The target was a transcriptional regulator from Enterobacterales; the sequence shown may be one domain of it. The binder was an antibody Fv, a VH paired with a VL, and residues are numbered sequentially along each chain shown.

Target: MTELNLLQTQADKAAALLKTLSHTQRLMILCVLIDKPGTEAGELTRISGLSASATSQHLARMKSEGLIEGIREARFIRYHIKNEAIFAVVQTLKNIYCPGE

Starting design, VH then VL: VH: EVKLVESGPELKKPGETVKISCKASGFIFTVFLMNWVKQAPGKGLKWMGWIDANTGKPTYADDFKGRFAFSLETSASTAYLQINNLKNEDTATYFCARIFKPTMELDYWGQGTTLTVSS VL: DIVMTQAPATLSVTPGDRVSLSCRASQSVTHDLYWYQQKSHESPRLLLKYGSSPESGIPSRFSGSGSGSDFTLTINSVEPEDVGMYYCQNYKDGIVTFGGGTKLEIK

Backbone model:
Amino acid sequence: MTELNLLQTQADKAAALLKTLSHTQRLMILCVLIDKPGTEAGELTRISGLSASATSQHLARMKSEGLIEGIREARFIRYHIKNEAIFAVVQTLKNIYCPGE
Amino acid sequence: EVKLVESGPELKKPGETVKISCKASGFIFTVFLMNWVKQAPGKGLKWMGWIDANTGKPTYADDFKGRFAFSLETSASTAYLQINNLKNEDTATYFCARIFKPTMELDYWGQGTTLTVSS
Amino acid sequence: DIVMTQAPATLSVTPGDRVSLSCRASQSVTHDLYWYQQKSHESPRLLLKYGSSPESGIPSRFSGSGSGSDFTLTINSVEPEDVGMYYCQNYKDGIVTFGGGTKLEIK
């Protein structure tokens, strides 16, 4: 039935999004990008507590999935959340676990 | 499909009140800032301010602190602009437009509401 | 407070011309600059973001350059449908500011 297939396709998209979010460092990066859109990669590395290589891998994954975008500014890349659903979900999680921020 | 649909044209007299609506569809309303932009006849675009669709907190440009009020009906995905004590200089087209908070760009605009204030 | 100054106020051109529209900020805005087109009796349309990145569906003849305080919108080969007003816009510290606009018209 085409309606059941459509529901499964939508559920697959939601599950993939949640799977991307199910990582502490990616959640931390996204929380920073909510508060300070356009944060450059070096600052994200410092905040995440990871190596530059590991941070770069997380950023690349989120970018390939269309969740964030990187804008080159001279020798820096600045990142913005691009996906409405990711913004909504992470903001909700921030409100639940970090009230008052 | 993203849509911002504004209420129809208004004819008013000085001293009256008008309330313009902007109904949104096709996007997650609460993650946007809903903006109002004034364009007087033959003039440029003038930003009036925004209302945060998540918190309901308005921000007004300096020239629009006073007689202007932004509000929401979140359950209807609708933003409102109210102008009190109307003056002839309020004659303009009023646009609503959205900003996705992380990018700060006005990517979708309503069709505009024409307001005429005359005696 | 940032003042956005656009020049020229009116630009009269022949189809096929390459034209440049200037937008200058009173202080540096880095790359927080956006360009809009408004055709007669229409709503504005986002053309370029971050000074140079085209919005989806924008013809390739539109390009942007500049950074800091001086920005240029270039139309490589003007078409008759490009007639209208062009606005630059900046965001800084909770304030959105538009330039005064440039009118593009056909001779």
């Amino acid at each position: 039935m085409t309606e059941l297939n459509l529901l499964q396709t939508q559920a697959d998209k939601a599950a993939a999004l949640l799977k991307t979010l199910s990582h502490t460092q990616r959640l931390m990066i996204l929380c920073v990008l909510i508060d300070k859109p356009g944060t450059e990669a070096g600052e994200l590395t410092r905040i995440s507590g990871l190596s530059a290589s590991a941070t770069s891998q997380h950023l690349a994954r989120m970018k390939s999935e269309g969740l964030i975008e990187g804008i080159r500014e001279a020798r820096f890349i600045r990142y913005h959340i691009k996906n409405e659903a990711i913004f909504a979900v992470v903001q909700t999680l921030k409100n639940i676990y970090c009230p008052g921020e | 499909e993203v849509k911002l649909v504004e209420s129809g044209p208004e004819l008013k007299k000085p001293g009256e009140t008008v309330k313009i609506s902007c109904k949104a569809s096709g996007f997650i309303f609460t993650v946007f800032l809903m903006n109002w932009v004034k364009q007087a006849p033959g003039k440029g675009l003038k930003w009036m301010g925004w209302i945060d669709a998540n918190t309901g907190k308005p921000t007004y440009a300096d020239d629009f602190k006073g007689r202007f009020a932004f509000s929401l009906e979140t359950s209807a995905s609708t933003a409102y602009l109210q102008i009190n004590n109307l003056k002839n200089e309020d004659t303009a087209t009023y646009f609503c437009a959205r900003i996705f908070k992380p990018t700060m760009e006005l990517d979708y605009w309503g069709q505009g509401t024409t307001l005429t204030v005359s005696s | 407070d940032i003042v956005m100054t656009q020049a020229p106020a009116t630009l009269s051109v022949t189809p096929g011309d390459r034209v440049s529209l200037s937008c200058r900020a009173s202080q540096s805005v880095t790359h927080d600059l956006y360009w809009y087109q408004q055709k007669s009796h229409e709503s504005p349309r986002l053309l370029l973001k971050y000074g140079s990145s085209p919005e989806s569906g924008i013809p390739s003849r539109f390009s942007g350059s500049g950074s800091g305080s001086d920005f240029t919108l270039t139309i490589n080969s003007v078409e008759p449908e490009d007639v209208g007003m062009y606005y630059c816009q900046n965001y800084k510290d909770g304030i959105v500011t538009f330039g005064g606009g440039t009118k593009l018209e056909i001779k």

The Fv sat on a surface built from a helix (Glu84, Ala85, Phe87, Ala88, Gln91), neighboring strands (Ile71, Arg72, Glu73, Arg78, His80, Ile81) and loop residues Pro37, Lys82 and Asn83. VH covered the helix. In CDR-H1, Ile28 lay against Glu84 and Ala85 and made a backbone hydrogen bond to Glu84, Val31 contacted Glu84, Phe87 and Ala88, and Phe32 rested on Glu84. In CDR-H3, Arg98 formed a salt bridge with Glu84, Phe100 reached Ile81, Lys82, Asn83, Glu84 and Phe87, Lys101 touched Phe87, and Pro102 met Ile81 and Phe87 while its backbone hydrogen-bonded to His80. VL faced the strands: His31 in CDR-L1 lay on Glu73, and Tyr50 in CDR-L2 packed against Ile71 and His80 and hydrogen-bonded to Glu69.

Structures and outcomes here were all computed, none measured, so any statement about binding is a model's forecast. Each design below was compared with the best design so far, beginning with the start.

Design 1: VL His31→Ile

This change in CDR-L1 replaced a polar aromatic ring with a branched hydrocarbon side chain. His31 had rested against the target's Glu73.

The design was far superior by the score and became the best design so far. Ile31 kept the contact with Glu73, while nearby VL Asp32 gained a salt bridge with Arg78. In VH, Pro102 reached Pro37 and Thr103 reached His80, though Phe100 let go of Ile81 and Asn83 and the backbone bond from Pro102 to His80 was lost. The new pairing of opposite charges may account for part of the gain.

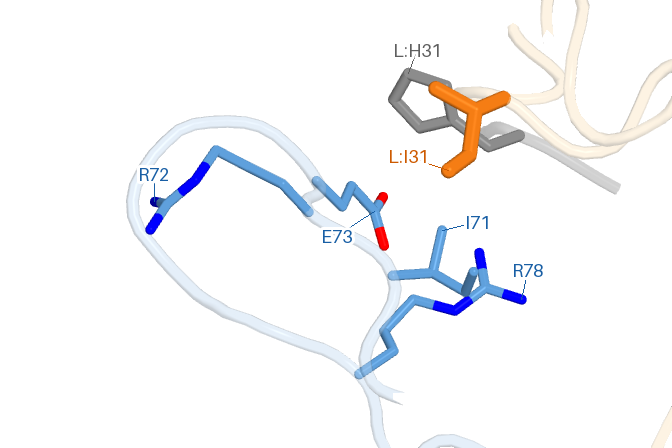
VL His31→Ile beside the target's Ile71, Arg72, Glu73 and Arg78, with the old side chain gray, the new one orange and the target's residues blue. These views use one predicted model apiece and draw its polar contacts as dashes; the text goes by what most predictions agree on, which may be fewer bonds.

Design 2: VL Ile31→Phe

The same position was changed again, from Ile to the larger, aromatic Phe. Ile31 had been lying against Glu73.

This design was predicted to bind much more weakly, and Ile31 stayed. Phe31 still touched Glu73, but VL Thr30 no longer did, the salt bridge between Asp32 and Arg78 disappeared, and VH Pro102 left Pro37. VL Lys49 picked up a salt bridge with Glu69, and VH Phe100 regained Ile81. The likeliest reading is that the ring was too large for this spot and disturbed its neighbors.

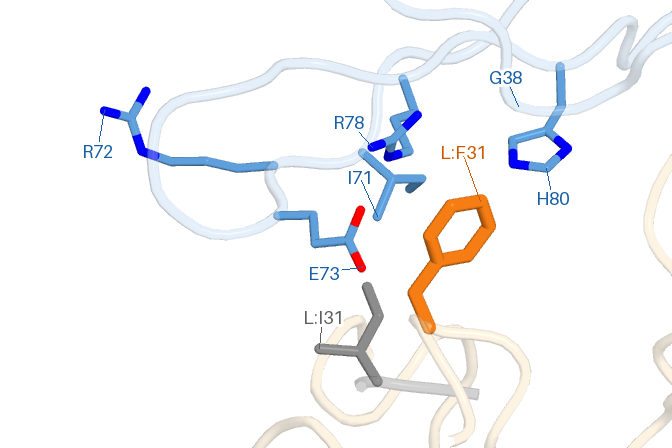
VL Ile31→Phe with the target's Gly38, Ile71, Arg72, Glu73, Arg78 and His80.

Design 3: VL Asp32→Glu and Tyr50→Leu

Two VL changes came together. Asp32 had held a salt bridge with Arg78; Tyr50 had packed on Ile71 and hydrogen-bonded to His80.

By the score the pair was far inferior, so neither change was kept. Glu32, with the same charge on a longer side chain, found no lasting partner on the target. Leu50 held on to Ile71 but, having no hydroxyl, could not replace the hydrogen bond. VH Phe100 also lost Phe87, and Pro102 lost Pro37. The loss of two polar links probably hurt, but the shares of the two changes cannot be separated.

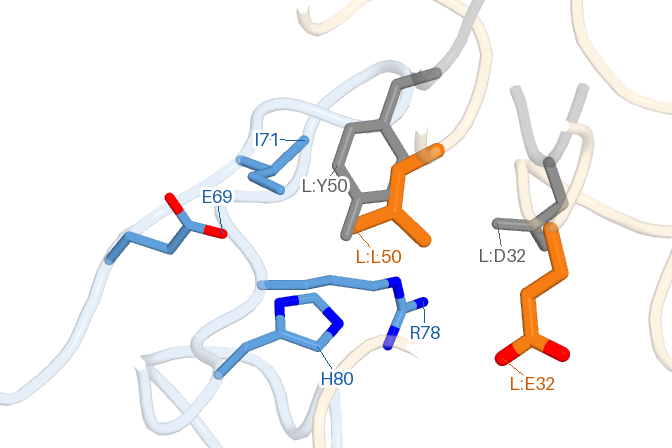
VL Tyr50→Leu and Asp32→Glu near the target's Glu69, Ile71, Arg78 and His80.

Design 4: VH Pro102→Ala and VL Gly51→Ala

One change trimmed CDR-H3 and the other added a methyl group in CDR-L2. Pro102 had lain against Pro37, Ile81 and Phe87, whereas Gly51 had no steady contact with the target.

The score hardly moved, and the best design so far was left unchanged. Ala102 gave up Pro37 but kept Ile81 and Phe87, and its backbone hydrogen-bonded to His80. Ala51 touched nothing on the target. The backbone bond may have offset the smaller side chain's lost contact.

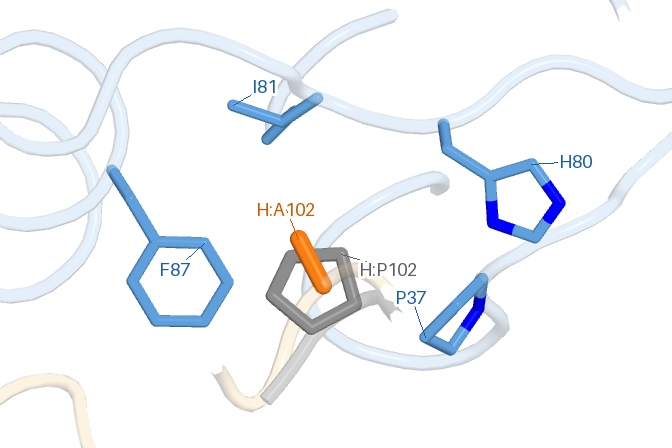
VH Pro102→Ala with the target's Pro37, His80, Ile81 and Phe87.

Design 5: VL Thr30→Gly and Ser53→Ile

Here CDR-L1 lost a side chain while CDR-L2 gained a greasy one. Thr30 had packed on Glu73 and hydrogen-bonded to it; Ser53 had not engaged the target.

Together the changes were superior by the score, and both were carried forward in a new best design so far. Gly30 made only marginal contact with Glu73, and VH Thr103 lost His80. Ile53, however, now lay on Ile71. That nonpolar pairing is a plausible source of the gain, although the two changes were never tested apart.

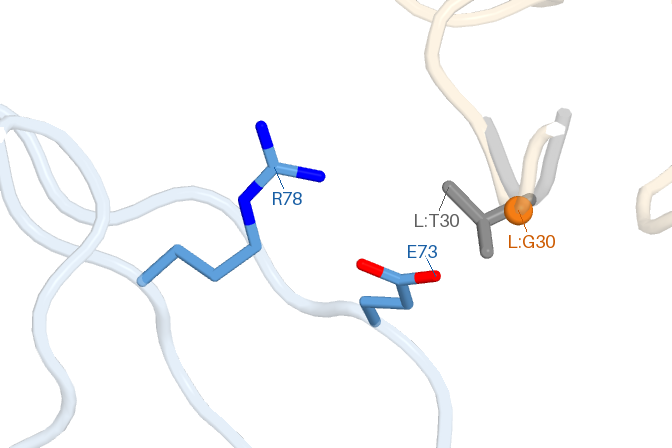
VL Thr30→Gly beside the target's Glu73 and Arg78.

Design 6: VH Ile99→Met

Ile99 sits in CDR-H3 between residues that meet the target, yet it made no steady contact itself. The change gave it a longer, more flexible side chain.

The design was predicted to bind more weakly, and Ile99 was retained. Met99 did not touch the target either. Around it, VH Pro102 lost His80 while VL Tyr50 gained it. These small shifts do not clearly explain the result.

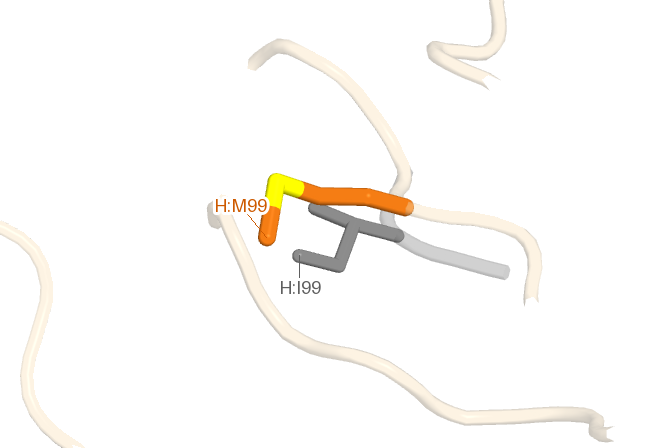
VH Ile99→Met in CDR-H3, with no target residue close enough to be drawn.

Design 7: VH Val31→Phe and VL Ile31→His

This design paired a larger CDR-H1 side chain with a return to the starting residue in CDR-L1. VH Val31 had packed against Glu84, Phe87 and Ala88, and VL Ile31 against Glu73.

It proved far inferior by the score, and both earlier residues stayed. The model could not place this variant reliably, so its new contacts cannot be read. Phe may be too bulky where Val fitted against the helix, but the VL change came with it and the blame cannot be divided.

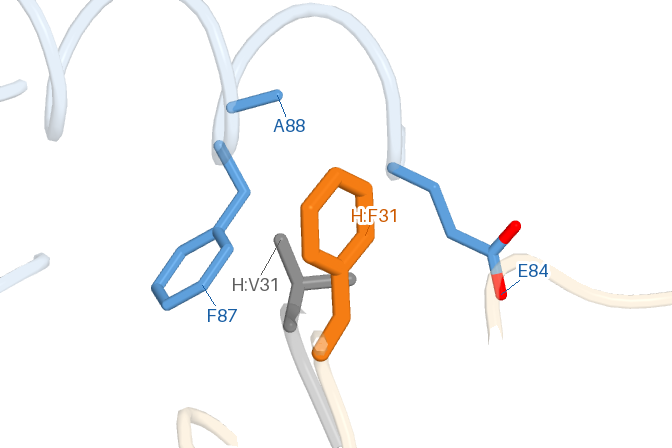
VH Val31→Phe near the target's Glu84, Phe87 and Ala88.

Design 8: VL Tyr50→Gly

This single change removed the whole side chain of Tyr50, which had been packing on Ile71 from CDR-L2.

Predicted binding became much weaker, and Tyr50 was kept. Gly50 had no steady contact with the target. With no other change involved, the loss can be assigned to this position, most simply to the missing aromatic surface over Ile71.

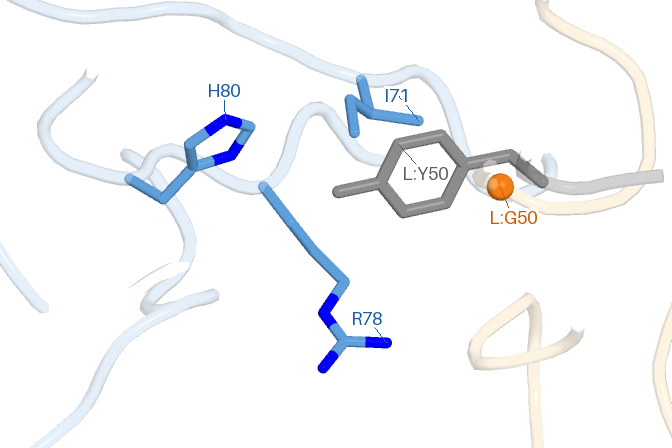
VL Tyr50→Gly with the target's Ile71, Arg78 and His80.

Design 9: VH Phe32→Leu

Phe32, in CDR-H1, had rested its ring against Glu84. Leu is also nonpolar, but smaller and not aromatic.

The score was inferior, and the change was dropped. Leu32 no longer reached the target steadily, and VH Pro102 lost Pro37. Two contacts with Gln91 appeared, packing from VH Asn54 and a hydrogen bond from VH Lys101, but they evidently did not compensate. The smaller side chain probably fell short of Glu84.

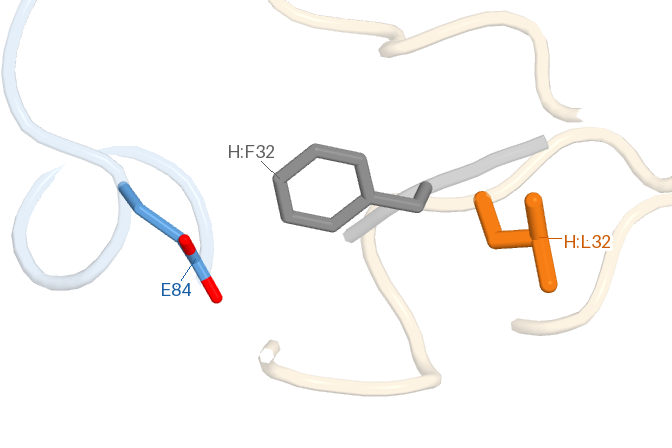
VH Phe32→Leu beside the target's Glu84.

Design 10: VL Ile95→Arg

This change put a long, positively charged side chain into CDR-L3, where Ile95 had made no steady contact with the target.

The result was about level with the best design so far, which was not replaced. Arg95 also made no steady contact, in keeping with a position that has little direct part in the interface.

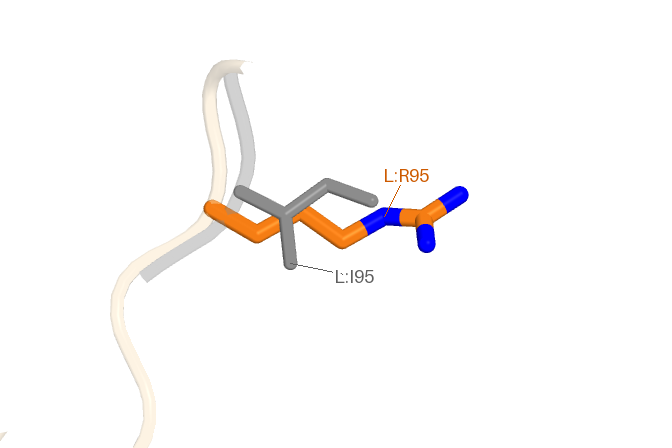
VL Ile95→Arg in CDR-L3, with no target residue close enough to be drawn.

Design 11: VL Gly30→Arg and Tyr50→Glu

Two charged residues entered VL at once. Gly30 had barely met Glu73, while Tyr50 had packed on Ile71.

The design was predicted to bind far more weakly, and both changes were rejected. Arg30 did form a salt bridge with Glu73, but it also lay close to the like-charged Arg78, and Asp32 lost its own salt bridge there. Glu50 still touched Ile71, now with a charged group in place of an aromatic one. Crowding of positive charge near Arg78 may have contributed, though the two changes remain entangled.

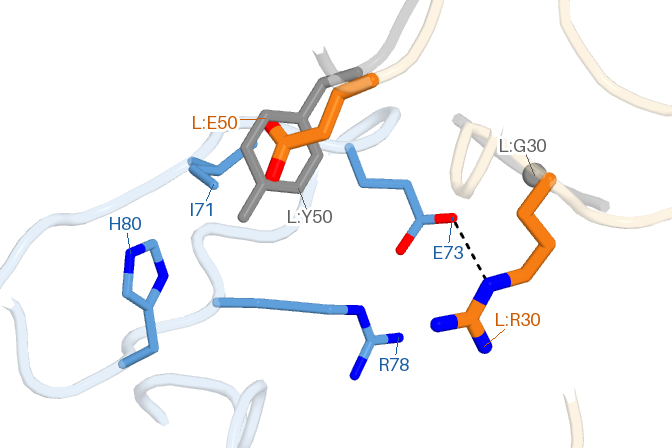
VL Tyr50→Glu and Gly30→Arg with the target's Ile71, Glu73, Arg78 and His80.

Design 12: VH Phe100→Arg

Phe100, in CDR-H3, had been packed against Lys82, Glu84 and Phe87. The change exchanged its ring for a flexible, positively charged chain.

By the score this was far inferior, and Phe100 remained. No trustworthy placement of the variant emerged, so its contacts are unknown. Arg cannot supply the same nonpolar aromatic surface, and its charge matches that of Lys82, which may be why it failed.

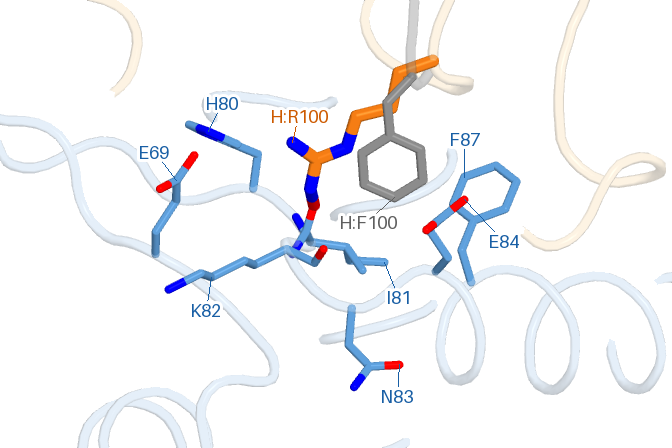
VH Phe100→Arg near the target's Glu69, His80, Ile81, Lys82, Asn83, Glu84 and Phe87.

Design 13: VL Gly30→Ala and Ile31→Thr

Both changes were small and adjacent in CDR-L1. Gly30 had brushed Glu73, and Ile31 had lain against it.

Even so, predicted binding weakened greatly, and the best design so far stood. Ala30 and Thr31 kept their predecessors' contacts with Glu73. VH Phe100 gained Asn83, VL Tyr50 gained His80, and the backbone of VH Pro102 hydrogen-bonded to His80, while Pro102 stopped packing on Pro37 and His80. Thr is more polar than Ile, which may matter here, but the contacts do not account for so large a drop.

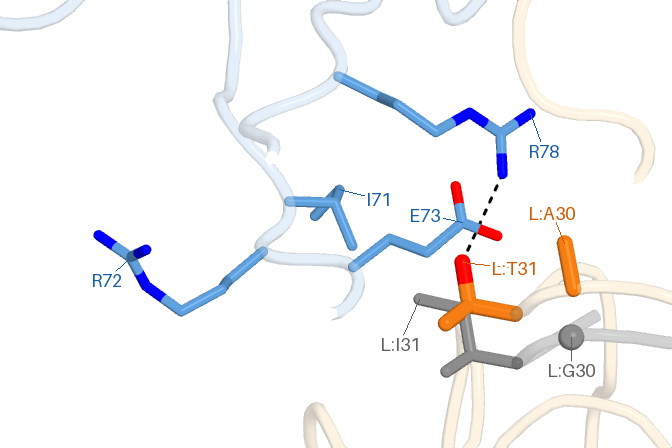
VL Ile31→Thr and Gly30→Ala beside the target's Ile71, Arg72, Glu73 and Arg78.

Design 14: VH Ile28→Trp

Ile28, in CDR-H1, had packed on Glu84 and Ala85 and made a backbone hydrogen bond to Glu84. Trp is much larger.

The design was far inferior by the score, so Ile28 stayed. Trp28 kept both packing contacts and added Ala88, but the backbone hydrogen bond was gone. Its bulk probably shifted the loop enough to break that bond.

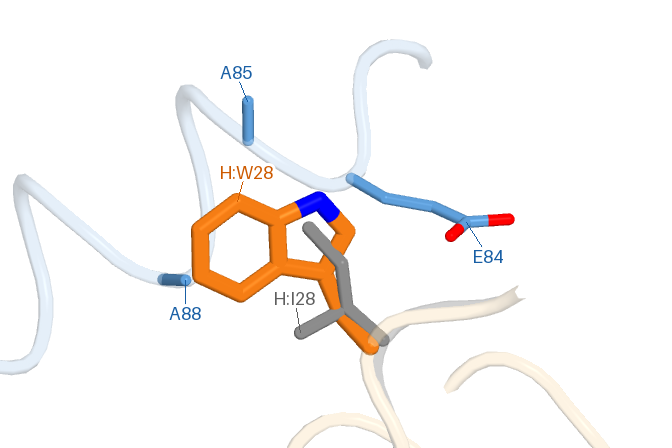
VH Ile28→Trp with the target's Glu84, Ala85 and Ala88.

Design 15: VL Tyr50→Trp

This change enlarged the aromatic side chain that had been resting on Ile71.

Predicted binding was much weaker, and Tyr50 was kept once more. Trp50 covered both Ile71 and His80, yet VH Pro102 lost Pro37 and His80, and VL Asp32 lost its salt bridge with Arg78. The larger ring system seems to have gained its own contact at its neighbors' expense.

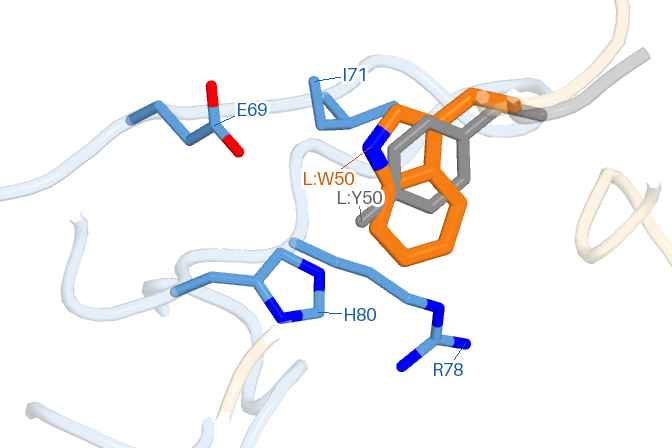
VL Tyr50→Trp near the target's Glu69, Ile71, Arg78 and His80.

Design 16: VH Pro102→Leu

Pro102, in CDR-H3, had been lying against Pro37, His80 and Phe87. Leu is likewise nonpolar, but longer and more flexible.

The change was far inferior by the score and was not adopted. The variant's position could not be modelled reliably, leaving its contacts unknown. Since Leu is also greasy, lost nonpolar character is an unlikely cause; its different size and shape are likelier ones.

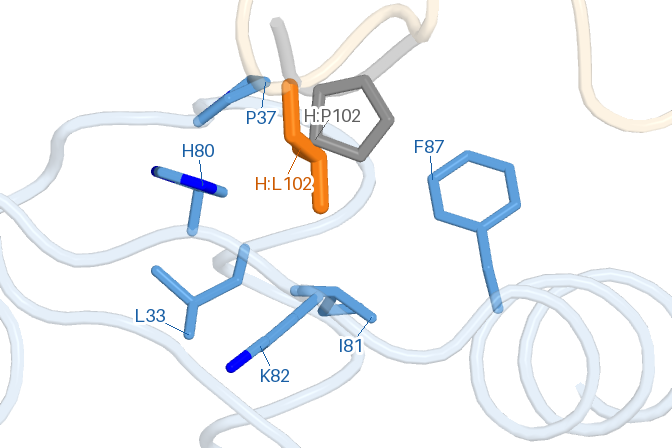
VH Pro102→Leu, laid onto the earlier design's pose, with the target's Leu33, Pro37, His80, Ile81, Lys82 and Phe87.

The overall best

The best design overall was the one reached in Design 5. It carried three changes from the start, all in VL: Thr30→Gly, His31→Ile and Ser53→Ile. It was far superior to the start by the score.

Final design, VH then VL: VH: EVKLVESGPELKKPGETVKISCKASGFIFTVFLMNWVKQAPGKGLKWMGWIDANTGKPTYADDFKGRFAFSLETSASTAYLQINNLKNEDTATYFCARIFKPTMELDYWGQGTTLTVSS VL: DIVMTQAPATLSVTPGDRVSLSCRASQSVGIDLYWYQQKSHESPRLLLKYGSIPESGIPSRFSGSGSGSDFTLTINSVEPEDVGMYYCQNYKDGIVTFGGGTKLEIK

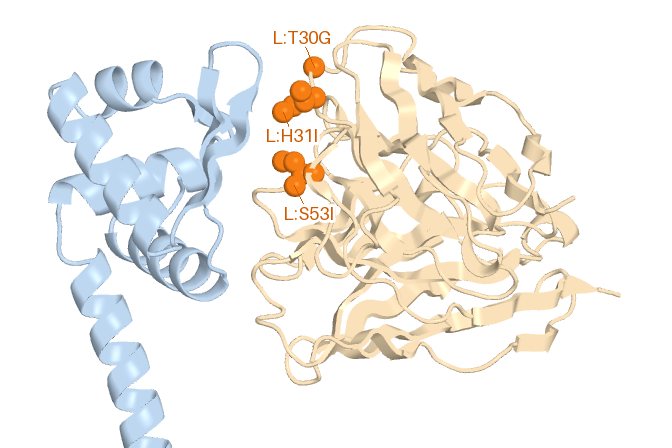
The whole final complex, with the target pale blue, the binder pale orange and the side chains that differ from the start shown as orange spheres.

What this target wants from a binder

The predictions favor a VH that covers the helix around Glu84 and Phe87 with nonpolar side chains of the right size. At Phe100 they favor an aromatic ring over a positive charge, and at Phe32 a ring over the smaller Leu. Ile28 is better left compact, with its backbone bond to Glu84 intact. Val31 may have a similar size limit, but its one test included a VL change. Pro102 appears to tolerate Ala, tested alongside a second change, but not Leu.

On the VL side, Tyr50 stands out: Gly and Trp each failed alone, and Leu and Glu failed in company. Contact with Ile71 is therefore not enough; the size and character of Tyr seem to matter. At position 31, Ile was favored over His and Phe, and probably over Thr. Asp32 is worth keeping for its salt bridge with Arg78, although Glu was tried there only with another change. Gly30 with Ile53 was a favorable pair whose shares are unknown.

The predictions advise against bulk that displaces neighboring contacts and against added positive charge near Arg78 or Lys82. A new contact is no guarantee of a better design when established ones are lost to make it.